Interviewer: The target is a DUF1795 domain-containing protein from a Planctomycetaceae bacterium, and its sequence is: MQRYKNHGIAFQYPEDWMLEEENNEGDTTITVTDGETSFWSLHLMRERPQVEEVIEEIETAFKGEYDEVDVERSIKQLARREAEAREISFVCLELVNTAFVRVFRTGRFTVMILCQATDHELEDARANFEAIADSLDVDLDGDILIS
The binder is a nanobody, numbered like the target straight along the chain shown, and the starting design is: QVQLVESGGGLVQPGGSLRLSCAASGSISSLSVTGWYRQAPGKQRELVAHIFRSGLALYADSVKGRFTISRDNAKNTVYLQMNSLKPEDTAVYYCNEAGYPDVVIYGPRNEDYYSWGQGTQVTVSS
All structures here are computed, and every change in binding is a prediction, not a measurement.

Interviewer: The first candidate carries Y100N, in CDR3. How does it fare against the target compared with the starting design?

Designer: It is predicted to fare far worse, so the starting design remains the working design. Tyr100 lies against the target's Thr37 and Leu93. With Asn100 the model settles on no reliable placement, so the new contacts can't be read. My inference is that Asn, small and polar, can't replace the broad aromatic ring against Leu93.

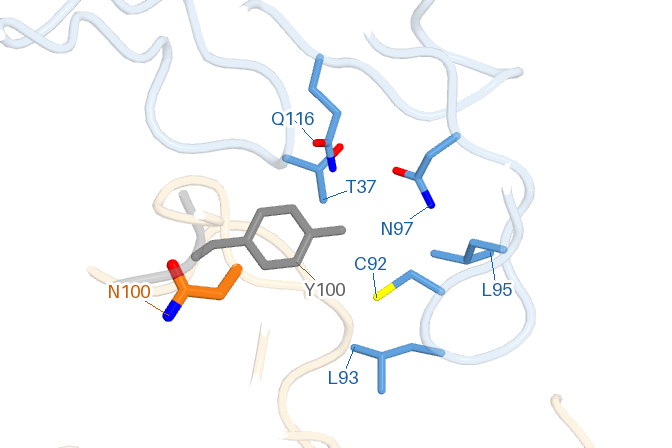
Y100N, with the old side chain in gray, the new one in orange and target residues, including Thr37, Leu93 and Asn97, in blue. These views use one predicted model apiece and draw its polar contacts as dashes; the text counts only contacts that most of the models share.

Interviewer: True or false: R53S, in CDR2, strengthens binding to the target.

Designer: True, as predicted: binding improves, and R53S is carried forward. The contacts don't say why. Arg53 has no lasting contact with the target, and neither does Ser53. The edit swaps a long, positively charged side chain for a small polar one, but I can't tie the gain to any particular interaction.

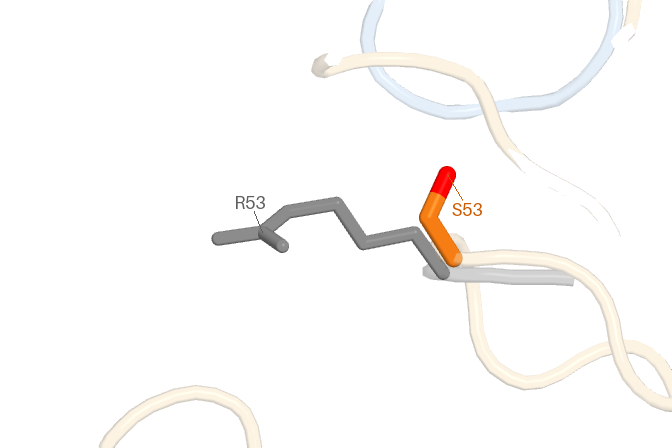
R53S, where no target residue is close enough to be drawn.

Interviewer: Now F52V, also in CDR2. Is this candidate expected to keep, gain or lose binding to the target?

Designer: It is likely to lose binding, and by a large margin, so the working design stands. Phe52 rests against the target's Thr37 and Leu95. The model can't place Val52 with any confidence. Val is smaller and has no ring, so it probably covers less of that surface; that is inference, not something the model shows.

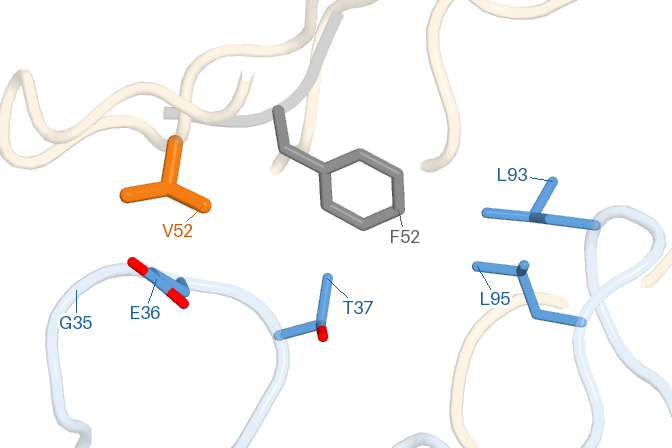
F52V beside the target's Thr37, Leu93 and Leu95.

Interviewer: The next candidate pairs L31S in CDR1 with V104M in CDR3. Does the pair help or hurt?

Designer: It hurts, and badly, according to the prediction; neither edit is kept. Leu31 touches the target's Thr33, Thr37 and Phe39. Val104 nestles against Phe39, Phe90 and Gln116, while its backbone hydrogen-bonds to Tyr66. Neither replacement gets a dependable pose. Ser31 gives up greasy surface and Met104 is bulkier than Val, and either could plausibly do harm, but the pair can't show which does.

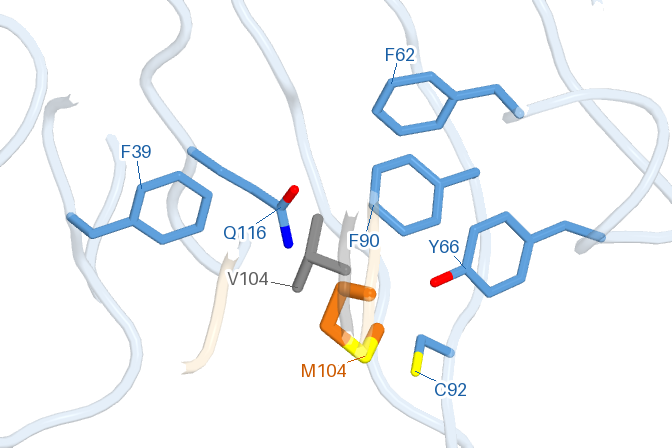
V104M near the target's Phe39, Tyr66, Phe90 and Gln116.

Interviewer: Here two CDR3 edits come together, Y100W and R109Q. Do they improve complementarity at the interface?

Designer: No, predicted binding is about unchanged, and the working design is kept as it was. Tyr100 touches Leu93 of the target. Trp100 reaches further, touching Thr37, Phe39, Cys92 and Leu93, and its side chain hydrogen-bonds to Gln116 and to the backbone of Thr37. Meanwhile Arg109 loses its side-chain hydrogen bond to the backbone of Glu65, since Gln109 finds no stable partner, and the binder's Leu31 comes away from Phe39. Perhaps the gains and losses cancel, though the pair can't prove it.

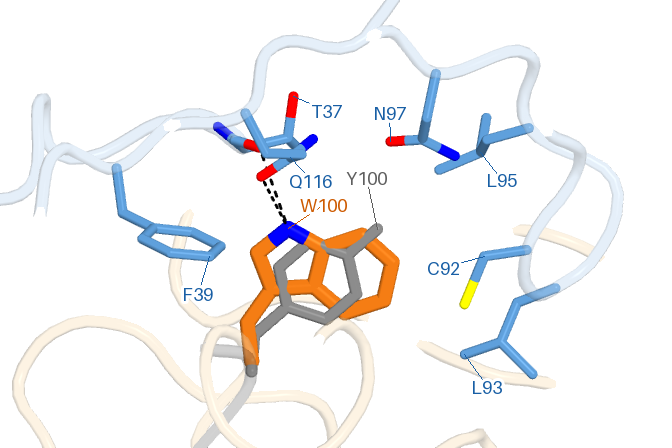
Y100W among the target's Thr37, Phe39, Cys92, Leu93 and Gln116.

Interviewer: With F52M in CDR2 and P108I in CDR3 together, does the binder attach to the target better than before?

Designer: No, it is expected to attach far less well, and both edits are dropped. Phe52 covers the target's Thr37 and Leu95, and Pro108 sits against Tyr66 and Leu93. The model is unsure where either new side chain goes. Met52 is greasy but not aromatic, so the ring at position 52 may matter. The blame could equally lie with Ile108.

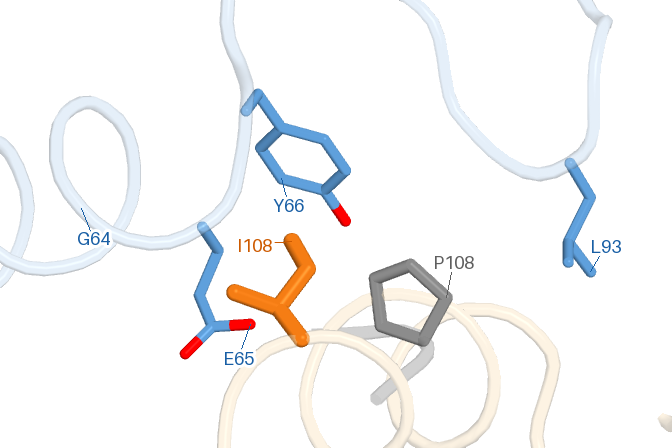
P108I, laid onto the earlier design's pose, near the target's Glu65, Tyr66 and Leu93.

Interviewer: Next come S30R in CDR1 and Y100Q in CDR3. How does this candidate fare against the working design?

Designer: Far worse, by prediction, so nothing changes in the working design. Ser30 touches the target's Met18, its backbone hydrogen-bonds to Glu20, and its side chain hydrogen-bonds to Glu20 and Thr33. Tyr100 lies on Leu93. Neither new residue is placed reliably. Arg is much larger than Ser and could disturb that compact set of contacts, while Gln lacks Tyr's ring; the two effects can't be separated.

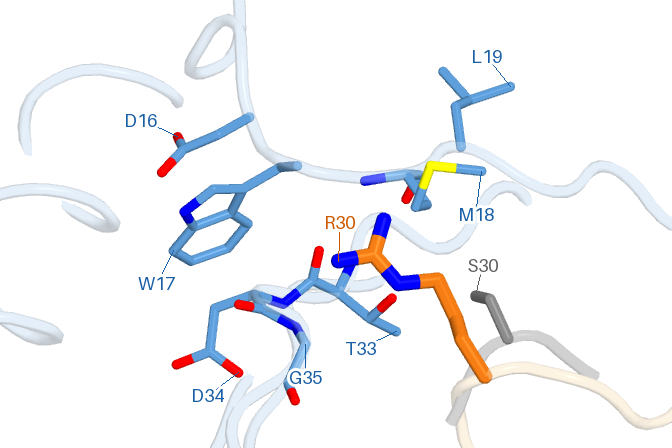
S30R, laid onto the earlier design's pose, near the target's Met18, Thr33 and Asp34.

Interviewer: True or false: S54Y, in CDR2, strengthens binding.

Designer: False; predicted binding gets much weaker, and Ser54 stays. Ser54 makes a modest contact with the target's Glu36. Tyr54 has no trustworthy pose, so the contacts don't explain the loss. What can be said is that a large, uncharged aromatic group replaces a small polar one beside an acidic residue.

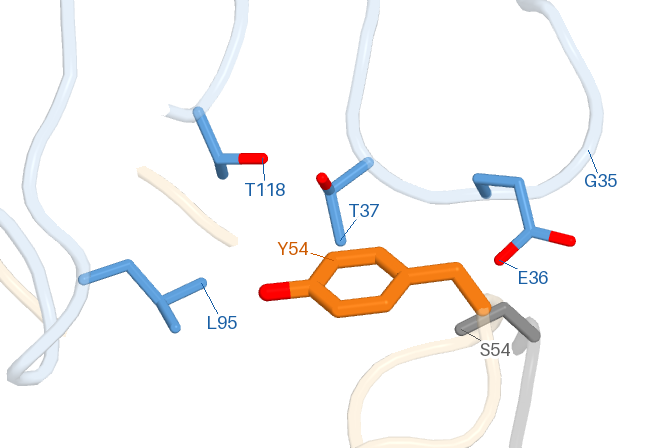
S54Y, laid onto the earlier design's pose, near the target's Gly35, Glu36 and Thr37.

Interviewer: Y100L and R109K, both in CDR3, come together here. Is binding likely to be kept, gained or lost?

Designer: Likely lost, with a large predicted drop, so the working design is untouched. Tyr100 rests on the target's Leu93, and the side chain of Arg109 hydrogen-bonds to the backbone of Glu65. Neither Leu100 nor Lys109 is confidently positioned. Leu is greasy but has no ring, which hints that grease alone may not satisfy position 100. Lys109 keeps the positive charge, yet its share in the loss is unknown.

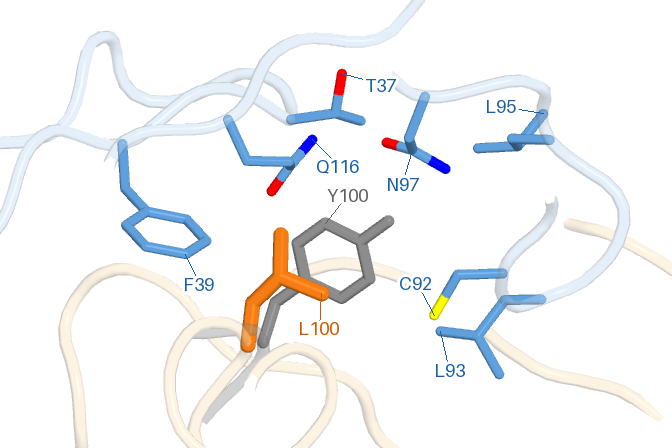
Y100L near the target's Thr37, Leu93 and Asn97.

Interviewer: What about P101F with P108T, again in CDR3: do they help or hurt?

Designer: They hurt, and the predicted loss is large; both prolines remain. Pro101 sits against the target's Phe39, and Pro108 against Tyr66 and Leu93. The model commits to no position for either replacement. Both edits remove a rigid proline, which may loosen the loop, but the contacts can't confirm that or divide the blame.

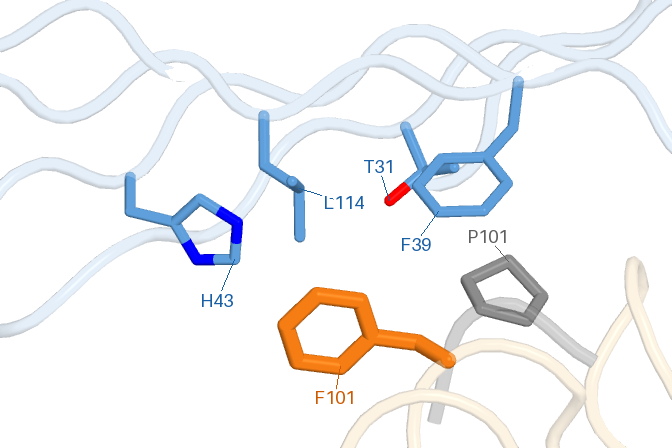
P101F near the target's Thr31, Phe39 and Leu114.

Interviewer: Does S29R in CDR1, joined by L58I in CDR2, improve complementarity?

Designer: Yes, predicted binding improves, and both edits enter the working design. Ser29 hardly reaches the target's Glu20, whereas Arg29 forms a salt bridge with it. Leu58 lies against Leu95, and Ile58 keeps that contact while adding Glu94. Opposite charges meeting at Glu20 is an appealing reason for the gain, but the edits arrive together, so the credit is shared.

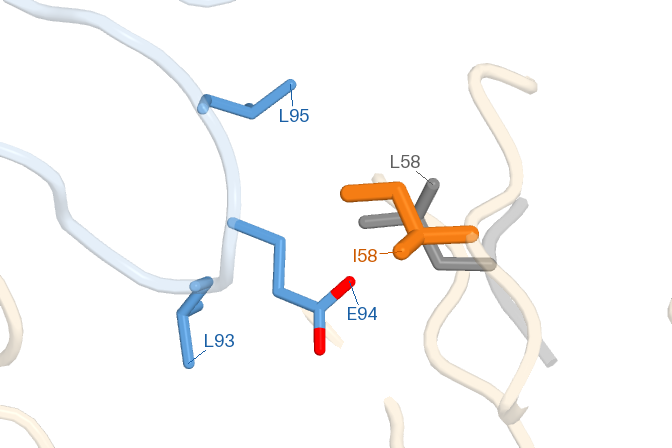
L58I near the target's Leu93, Glu94 and Leu95.

Interviewer: After V104I, in CDR3, does the binder attach better than before?

Designer: No, it is predicted to attach far less well, and Val104 is retained. The contacts alone would not suggest this. Ile104 still touches the target's Phe39, Phe90 and Gln116, adds Phe62 and Cys92, and keeps the backbone hydrogen bond to Tyr66. Possibly the slightly larger side chain is too much for a snug spot, but that is only a guess.

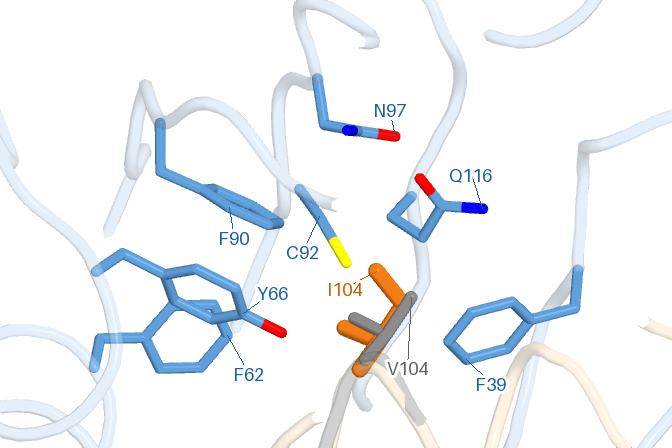
V104I among the target's Phe39, Phe62, Phe90, Cys92 and Gln116.

Interviewer: How does the candidate with L31I in CDR1 and Y100R in CDR3 fare?

Designer: Far worse, in the model's estimate, so neither edit is adopted. Leu31 covers the target's Thr33, Thr37 and Phe39. Tyr100 touches Thr37 and Leu93 and hydrogen-bonds to Asn97. Neither new side chain can be located with confidence. Arg100 brings charge and loses the ring next to greasy Leu93, a plausible cause, though Ile31 can't be cleared.

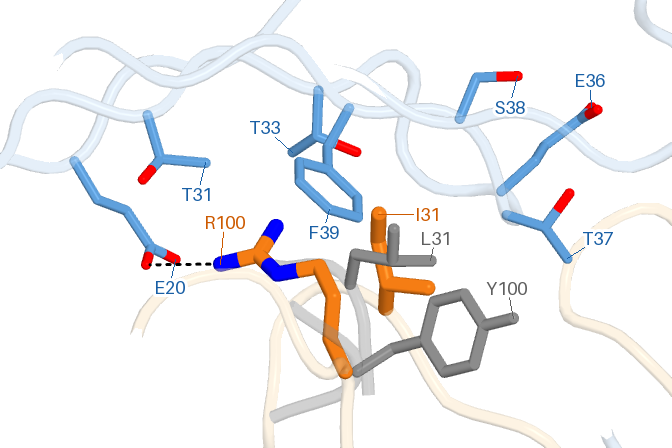
Y100R and L31I, with the target's Thr33, Thr37 and Phe39 among the residues drawn.

Interviewer: True or false: G107V, in CDR3, strengthens binding.

Designer: False; binding is predicted to become much weaker, and Gly107 stays. Gly107 only grazes the target's Glu65 and Tyr66. Val107 makes firmer contact with Glu65, but the whole binder shifts. Leu31 picks up Met18 and Glu20, and the binder's Leu47 meets Leu93, while Ser30 loses Met18 and its hydrogen bonds to Glu20. A likely reason is that the loop has no room for a side chain here.

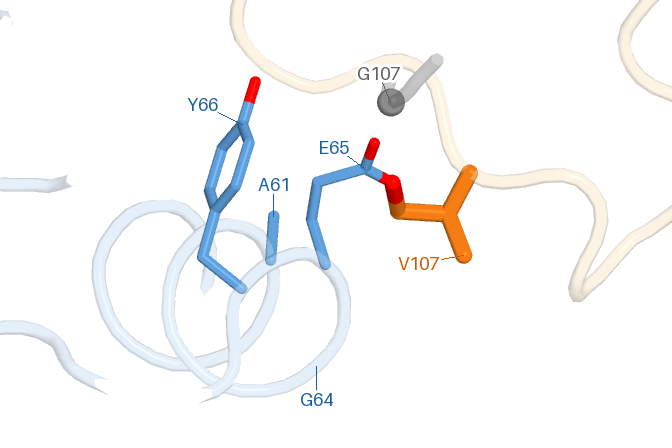
G107V near the target's Ala61, Gly64, Glu65 and Tyr66.

Interviewer: S54R and L56Y, both in CDR2, come as a pair. Is this candidate expected to keep, gain or lose binding?

Designer: It is likely to gain binding, and both edits join the working design. Ser54 touches only Glu36 of the target. Arg54 touches Gly35 and Glu36, its side chain hydrogen-bonds to the backbone of Asp34, and its backbone pairs with that of Gly35. Leu56 meets Leu95; Tyr56 adds Thr37 and His120. Nearby, Ser30 gains a contact with Glu20, and Leu31 and Ser53 each gain one with Gly35. In exchange, Ser30 loses its hydrogen bond to Thr33, Tyr100 leaves Thr37 and Pro101 leaves Thr31. Arg's positive charge suits this acidic stretch, I infer, but the pair shares the credit.

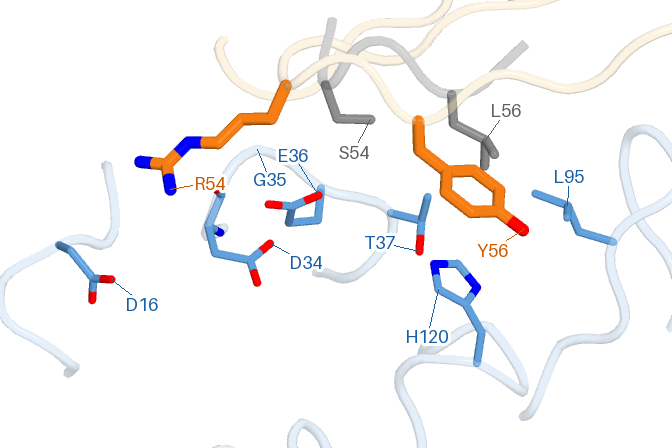
S54R and L56Y near the target's Asp34, Gly35, Glu36, Leu95 and His120.

Interviewer: Which design is the overall best?

Designer: The working design as it now stands, with S29R, R53S, S54R, L56Y and L58I. It is predicted to bind far better than the start, and its modelled interface is confident. Its sequence is: QVQLVESGGGLVQPGGSLRLSCAASGSIRSLSVTGWYRQAPGKQRELVAHIFSRGYAIYADSVKGRFTISRDNAKNTVYLQMNSLKPEDTAVYYCNEAGYPDVVIYGPRNEDYYSWGQGTQVTVSS

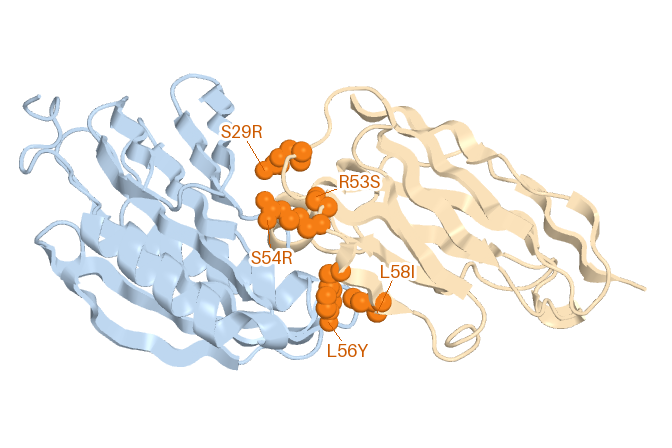
The whole final complex, with the target in pale blue, the binder in pale orange and the changed side chains as orange spheres.

Interviewer: So what does this target want from a binder?

Designer: The predictions favor an aromatic side chain at position 100, against Leu93. Tyr works and Trp holds level alongside R109Q, while Asn fails alone and Gln, Leu and Arg fail in pairs. Position 52 favors Phe against Thr37 and Leu95; Val fails alone, and Met fails in a pair.

Position 104 favors Val exactly. Ile fails alone despite good contacts, and Met fails in a pair. Position 107 favors Gly, with no side chain at all.

Around the target's acidic residues, the predictions favor Arg29 facing Glu20 and Arg54 beside Asp34 and Glu36, though each came with a partner edit. Tyr54 is one to avoid. Tyr56 and Ile58 suit the surface around Leu95, with the same caveat.

Leu31, Ser30, Pro101 and Pro108 look best left alone, but their replacements were only tried in pairs, so that advice is tentative. Arg109 is less clear still: Gln is tolerated alongside Trp100, and Lys fails alongside Leu100. Ser53 is favored over Arg for reasons the contacts don't reveal.